# Mutating a nanobody against the toxin RelE

The target is the addiction module toxin RelE from Sphingomonas.

Target sequence: MSRIDWTVPALEDLRAIDRWLHKNATPDVAVSIITRIRARARFLEDFPHGGRPHRDGLRILRVIGTSYLIRYRIVADAVQVLRVHHEREDWFVEP

Starting nanobody: EVQLVESGGGLVQPGGSLRLSCAASGFTLGLYFMSWVRQAPGKGLEWVSYISSFDGNTNYADSVKGRFTISRDNSKNTLYLQMNSLRAEDTASYYCAREHYITDRPDVWGQGTLVTVSS

Predicted starting complex, target first:
Amino acid sequence: MSRIDWTVPALEDLRAIDRWLHKNATPDVAVSIITRIRARARFLEDFPHGGRPHRDGLRILRVIGTSYLIRYRIVADAVQVLRVHHEREDWFVEP
Amino acid sequence: EVQLVESGGGLVQPGGSLRLSCAASGFTLGLYFMSWVRQAPGKGLEWVSYISSFDGNTNYADSVKGRFTISRDNSKNTLYLQMNSLRAEDTASYYCAREHYITDRPDVWGQGTLVTVSS
Repeated sequence: MSRIDWTVPALEDLRAIDRWLHKNATPDVAVSIITRIRARARFLEDFPHGGRPHRDGLRILRVIGTSYLIRYRIVADAVQVLRVHHEREDWFVEP
Repeated sequence: EVQLVESGGGLVQPGGSLRLSCAASGFTLGLYFMSWVRQAPGKGLEWVSYISSFDGNTNYADSVKGRFTISRDNSKNTLYLQMNSLRAEDTASYYCAREHYITDRPDVWGQGTLVTVSS
């Protein structure tokens, strides 16, 4: 079972999503979406290769039931979550 | 006010069973990751189990796998821990906790309920 490490940029992505959802939906929707993202990331504890390969040794995991993607990499015995972003964001603008 | 209240602890013989309850108020329990954590007398906190908000996936510490079952009833806003095949080393205060949805750290705790496993 792999540890899930959230990078600072990834946590800030969650906070930005949370702020957007509070403005454009409801607090309960914000909690629901964020916890879905977290639940999907925890799937990687048991299945670190569950996301598809992506460039530069990165991997992408879709958050089922949302339009969000998790970008991550595997480092030793940990999964390092690097970013969380909307599936239509411009991937050429690296963090 | 956000609150968690555990109940169902007590004295039980080895090999026996208990079911713990954790009633939540002030928030919707099913939206959050919820966990059980225990503290044996004179010892530190030991994580026992969690249940996922999204898909209801569960996970257990190795020490309790196959014996304990976490569950919830969203219509009652209540979390449960079914404890079977109890052993003396399961003696502890059992706490339910809500995990903060952004930080993954517990942000609301119950008062605890004592489970004593003794002949």

All structures and outcomes here come from computer prediction, and none has been confirmed by experiment.

## The CDR1 loop

The first mutant was G30R (numbering runs sequentially along each chain), and its predicted affinity sank below that of the starting design. Neither glycine nor arginine made steady contact with the target, so the contacts did not explain the drop. The starting design remained the incumbent, the best design so far.

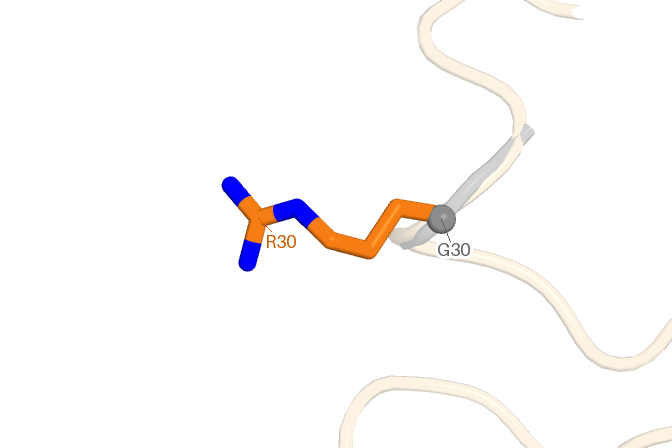
G30R, with no target residue near enough to draw; close-ups show the old side chain in gray, the new one in orange and target residues in blue. In every panel, a dashed line is a polar contact in that particular model; only those that persist from model to model count as bonds in the text.

Once L29F was made, the modelled interaction grew stronger. This position also stayed off the target, but its neighbors shifted. The binder's T28 gained a hydrogen bond to the target's D28, and the binder's L31 settled against the target's V31 and S32, although the binder's F33 lost touch with T35. The larger ring may have repositioned CDR1 from within. L29F became the incumbent.

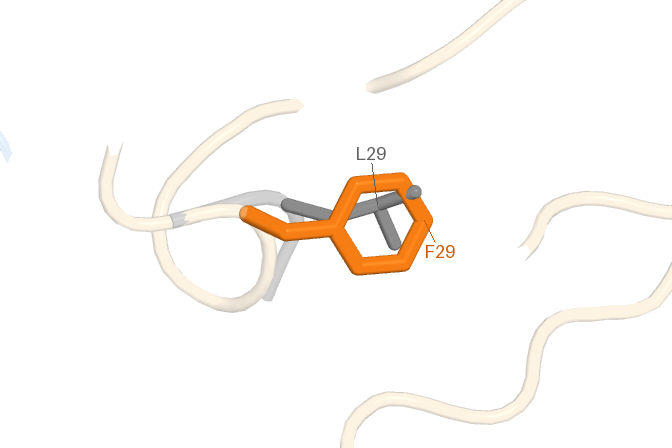
L29F, with no target residue close enough to appear.

## CDR1 and CDR2 along the target helix

With N59L, in CDR2, the predicted hold on the target was looser. Asparagine had only grazed the target's M1 and E45, and leucine made no lasting contact. The binder's E99 also lost its salt bridge to the target's R42. A hydrocarbon side chain was probably a poor neighbor for the charged E45.

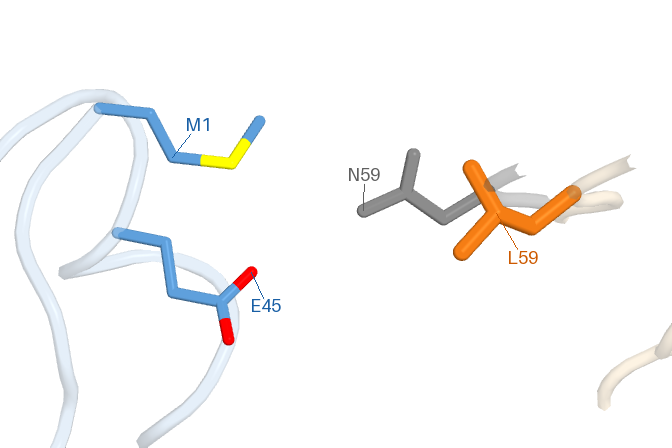
N59L with the target's M1 and E45.

The F33A mutant's computed affinity fell below the incumbent's. This CDR1 phenylalanine had rested on the target's A39 and R42, and alanine reached neither. The salt bridge from the binder's E99 to R42 disappeared here too. A flat ring can cover a small residue and lie along an arginine, which a methyl group cannot do.

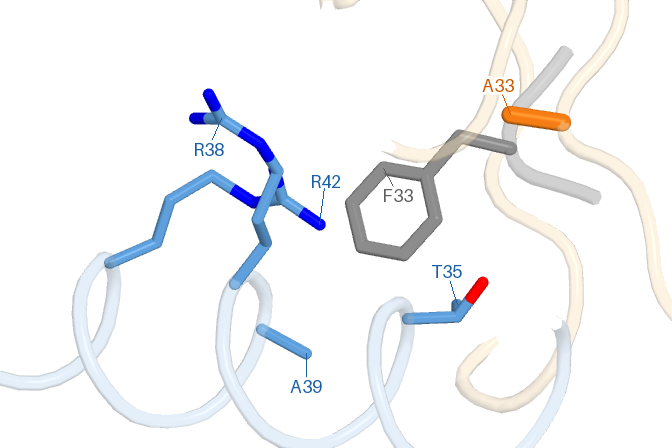
F33A with the target's T35, R38, A39 and R42.

L31V badly undermined the predicted interaction. Leucine had spanned the target's D28, V31 and S32, whereas valine kept only V31. Both side chains are hydrophobic, so the likelier problem was shape: valine is shorter and branches right next to the backbone.

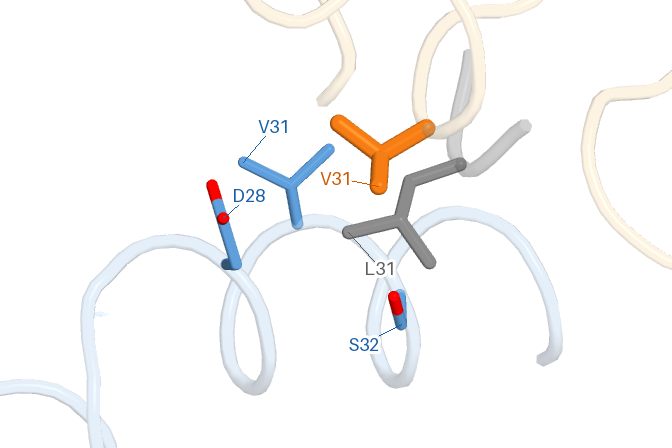
L31V with the target's D28, V31 and S32.

Y50R left the modelled hold neither tighter nor looser. The CDR2 tyrosine had leaned on the target's R42 and hydrogen-bonded to it. Arginine kept the packing but replaced the bond with a close approach of like charges. Arginines can stack on one another, which may explain the tolerance. The incumbent kept its tyrosine.

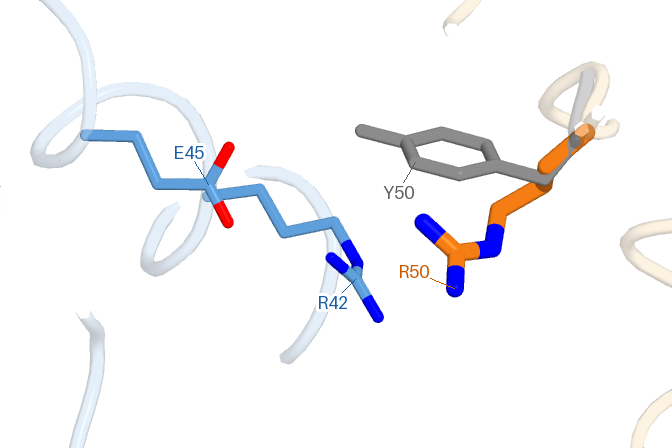
Y50R with the target's R42 and E45.

For F33G, predicted affinity dropped far below the incumbent's. As with alanine, the packing against the target's A39 and R42 vanished, along with the binder's E99 salt bridge to R42. Glycine also makes a backbone more flexible, which could have added to the cost of removing the ring.

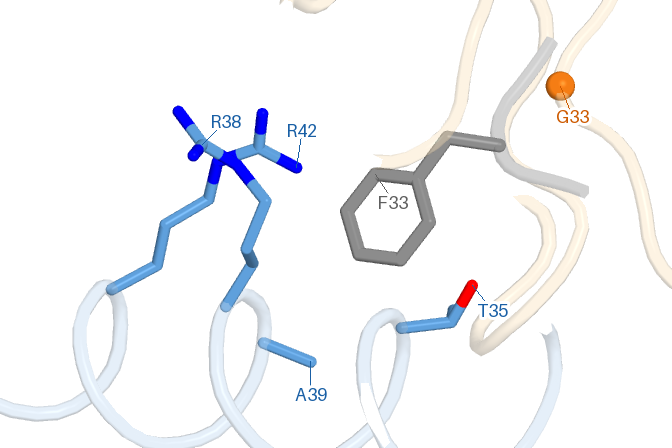
F33G with the target's T35, R38, A39 and R42.

## The CDR3 tip and the CDR2 flank

Once I102W was introduced in CDR3, the computed interaction weakened sharply. Isoleucine had sat against the target's R15 and D18. Tryptophan kept those, reached L14 and I34, and made a backbone hydrogen bond to R38. Elsewhere, however, the target's R42 lost both its packing with the binder's Y50 and its salt bridge with E99. The bulky ring may have won local contact by nudging the rest of the binder out of place.

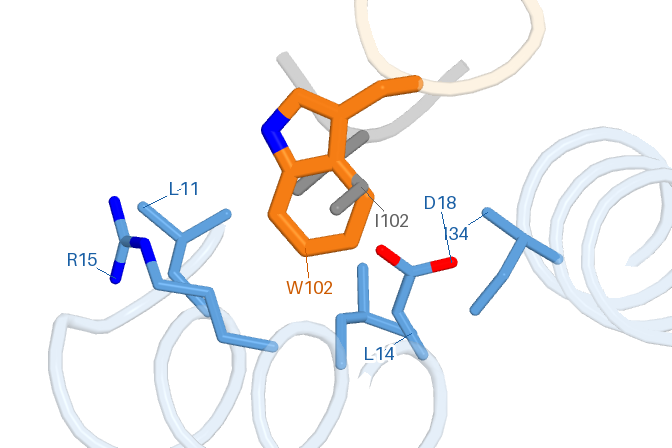
I102W with the target's L11, L14, R15, D18 and I34.

N59Y loosened the predicted hold. Tyrosine lay against the target's M1, which asparagine had only brushed. But the binder's F54 moved off the target's A39 toward S32 and T35, and the binder's E99 again parted from R42. The added contact apparently did not pay for that rearrangement.

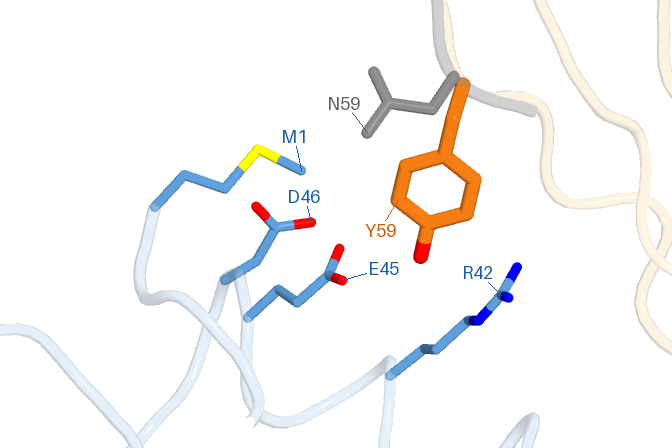
N59Y with the target's M1, R42, E45 and D46.

The N57K mutant's predicted affinity rose above the incumbent's. This CDR2 asparagine had no steady partner, but lysine lay along the target's R42 and formed salt bridges with E45 and D46. A long chain with a positive tip is a natural match for that acidic pair. The binder's Y50 and N59 also engaged E45, and its F33 regained the target's T35, while its T28 lost the bond to D28. The new incumbent carried L29F+N57K.

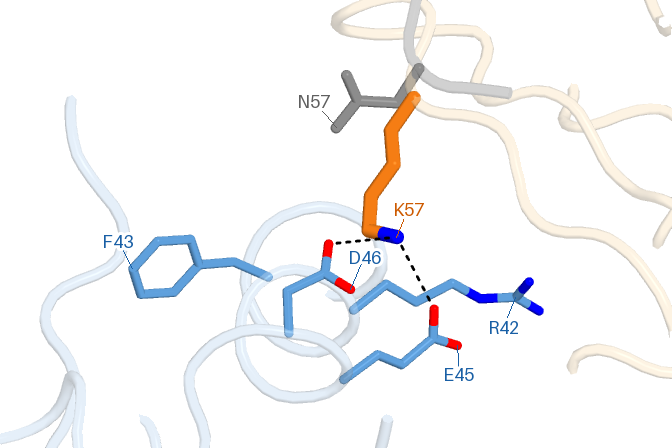
N57K with the target's R42, F43, E45 and D46.

## CDR1 and the middle of the helix

When G30R was made on this background, the modelled interaction stayed about level with the incumbent's. Again, neither residue held any contact with the target. The earlier penalty evidently depended on context, but with nothing gained, glycine stayed.

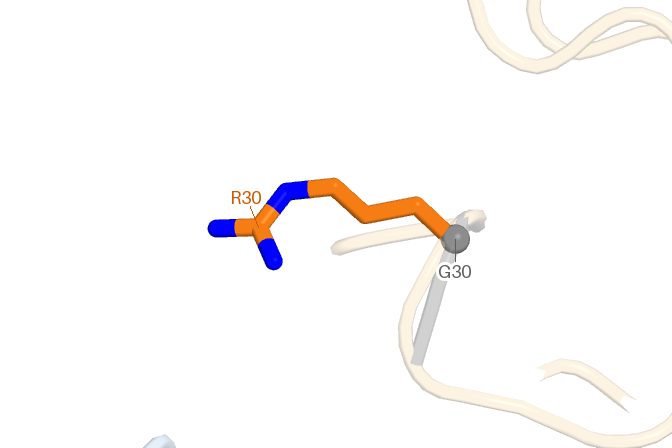
G30R on the new background, with no target residue within drawing range.

F33L gave a looser predicted hold. In this incumbent, phenylalanine covered the target's T35, R38, A39 and R42, while leucine just skimmed R42. The binder's Y50 also came away from the target's E45, and its N59 from M1. Hydrophobicity alone did not seem to replace the broad face of the ring.

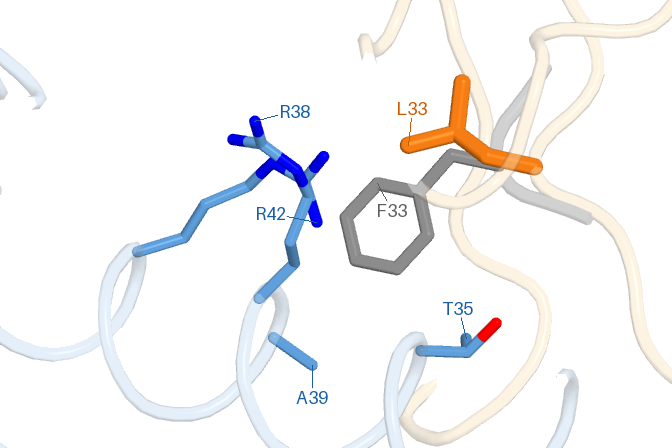
F33L with the target's T35, R38, A39 and R42.

With F33I, computed affinity slipped below the incumbent's. Isoleucine kept contact with the target's R42 but gave up T35, R38 and A39, and the binder's E99 lost its salt bridge to R38. Like the other smaller replacements, it probably left too much of this helical surface uncovered.

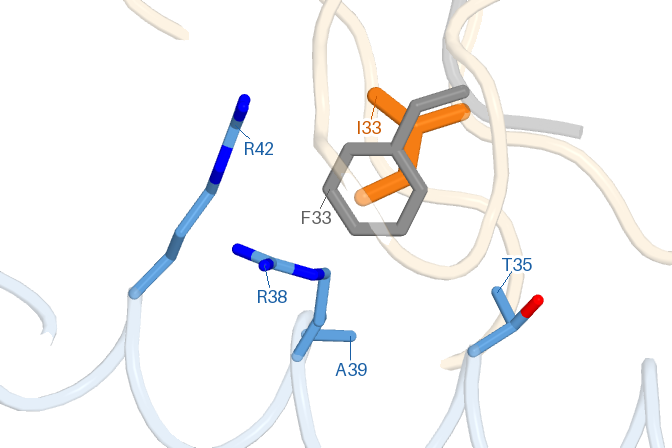
F33I with the target's T35, R38, A39 and R42.

## Polar contacts in CDR2 and CDR3

Once N59W was made, the predicted interaction was much weaker. By now, asparagine touched the target's M1 and hydrogen-bonded to E45, and tryptophan did neither. The binder's Y50 stopped packing against E45, and its E99 lost the salt bridges to R38 and R42. Taken with leucine and tyrosine, this suggested that the position suits a compact, polar side chain.

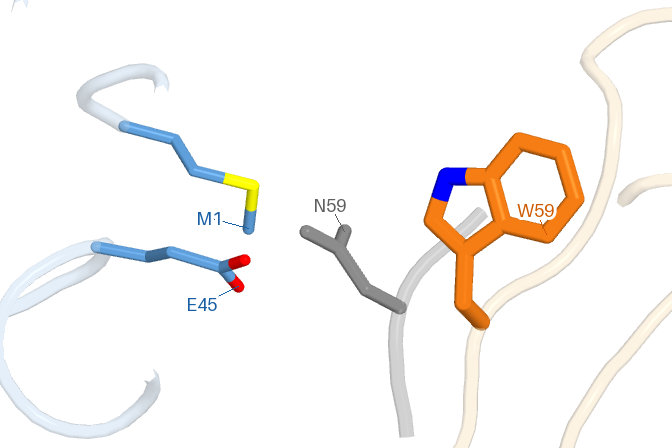
N59W with the target's M1 and E45.

E99W made the modelled hold far looser. The CDR3 glutamate had paired with the target's R38 and R42, and tryptophan found no stable contact. The effect spread to CDR1, where L31 lost its packing on the target's S32 and its backbone bond to T35, and F33 left A39. These arginines seemed to need an opposing charge here, which an aromatic ring could not supply.

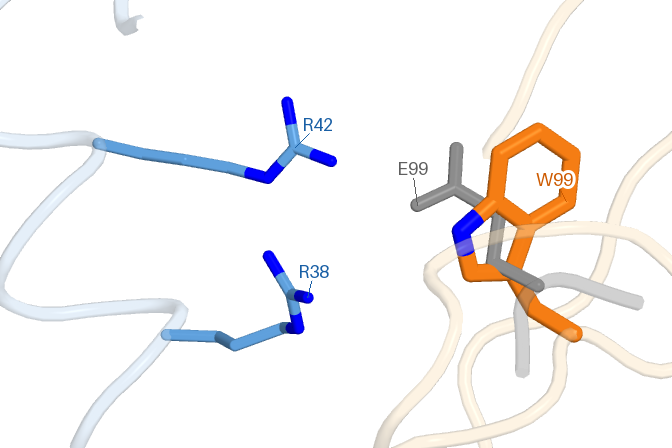
E99W with the target's R38 and R42.

The Y101L mutant's predicted affinity fell well below the incumbent's. The CDR3 tyrosine had nestled against the target's D18, V31 and I34 and hydrogen-bonded to D18. Leucine retained only V31 and the backbone bond to R38. Tyrosine probably fits because it offers both a ring for the hydrophobic residues and a hydroxyl for the aspartate, though this mutation could not separate those roles.

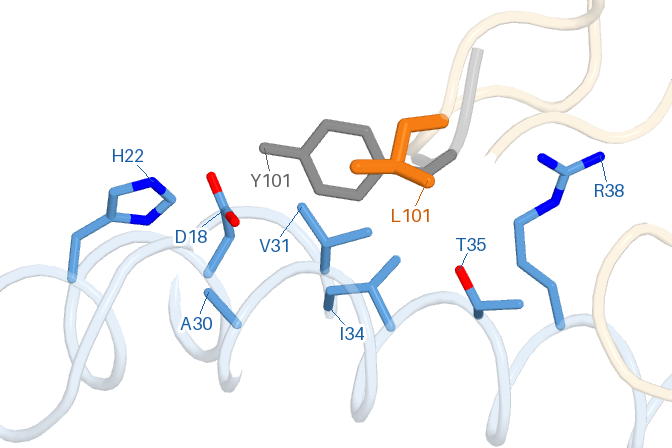
Y101L with the target's D18, H22, A30, V31, I34, T35 and R38.

## The CDR2 loop and its CDR1 neighbor

With S53G in place, the computed interaction strengthened. This CDR2 serine had made only glancing contact with the target's T35, and glycine made no steady contact. Nothing else changed among the contacts, so they did not account for the gain, though glycine may have let the loop turn more easily. S53G joined L29F+N57K in the incumbent.

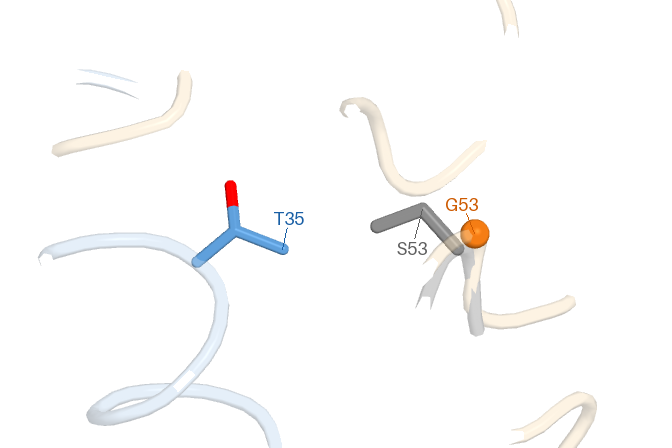
S53G with the target's T35.

K57Y slackened the predicted hold. Tyrosine still lay against the target's R42 and could hydrogen-bond to D46, but lysine's salt bridges to E45 and D46 were gone. The binder's F33 also lost contact with R38. Since neutral asparagine had trailed lysine too, positive charge was the likely advantage at this position.

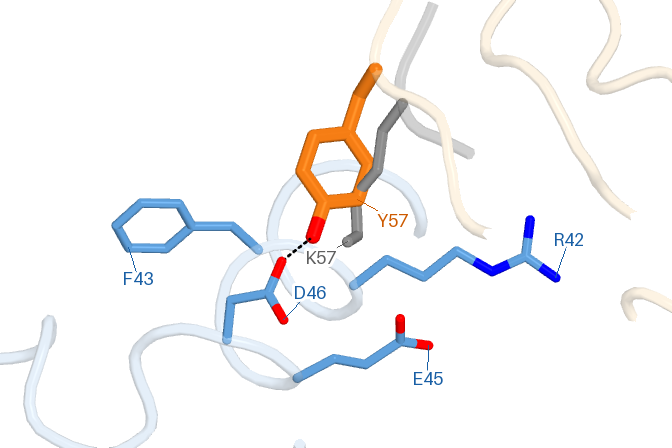
K57Y with the target's R42, F43, E45 and D46.

The L31K mutant's predicted affinity stayed about level with the incumbent's. Leucine had packed against the target's D28, V31 and S32. Lysine instead hydrogen-bonded to S32 and the backbone of D28, while keeping its own backbone bond to T35. Polar contacts apparently made up for the lost packing, and the contrast with valine suggested that reach mattered more than hydrophobicity. Leucine was retained.

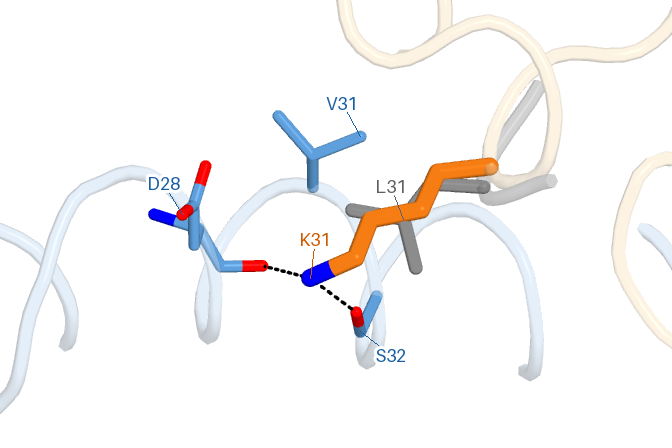
L31K with the target's D28, V31 and S32.

## The whole interface

The best design overall carried L29F+S53G+N57K. It was predicted to bind far better than the starting nanobody, with a confidently modelled interface.

Final sequence: EVQLVESGGGLVQPGGSLRLSCAASGFTFGLYFMSWVRQAPGKGLEWVSYISGFDGKTNYADSVKGRFTISRDNSKNTLYLQMNSLRAEDTASYYCAREHYITDRPDVWGQGTLVTVSS

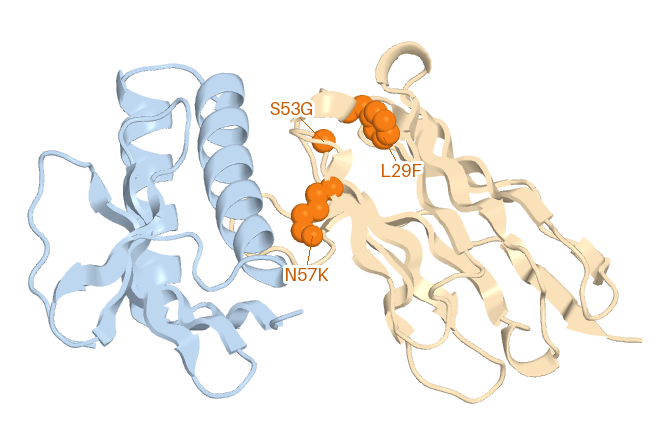
The final complex, with the target in pale blue, the binder in pale orange and the side chains that differ from the start as orange spheres.

The predictions favor a binder that follows RelE's helix from D28 to D46 and matches its changing chemistry. In the middle, they favor the ring of the binder's F33 over the target's T35, R38, A39 and R42, with an acidic E99 facing the arginines. At the acidic end, they favor a long, positive side chain at binder position 57 for the target's E45 and D46, beside a small, polar N59. Tyrosine and arginine served about equally at position 50.

Toward the other end, binder position 31 appears to need the reach of leucine or lysine. The binder's Y101 supplies packing and a hydrogen bond around the target's D18, V31 and I34, next to a moderately sized I102. The predictions also favor the binder's F29 and G53, which may shape their loops without touching the target.

They argue against shrinking the binder's F33, putting valine at 31 or leucine at 101, removing the charge at 57 or 99, and adding bulk at 59 or 102. Extra contact at one spot is a poor trade if the binder's hold around the target's R42 is disturbed.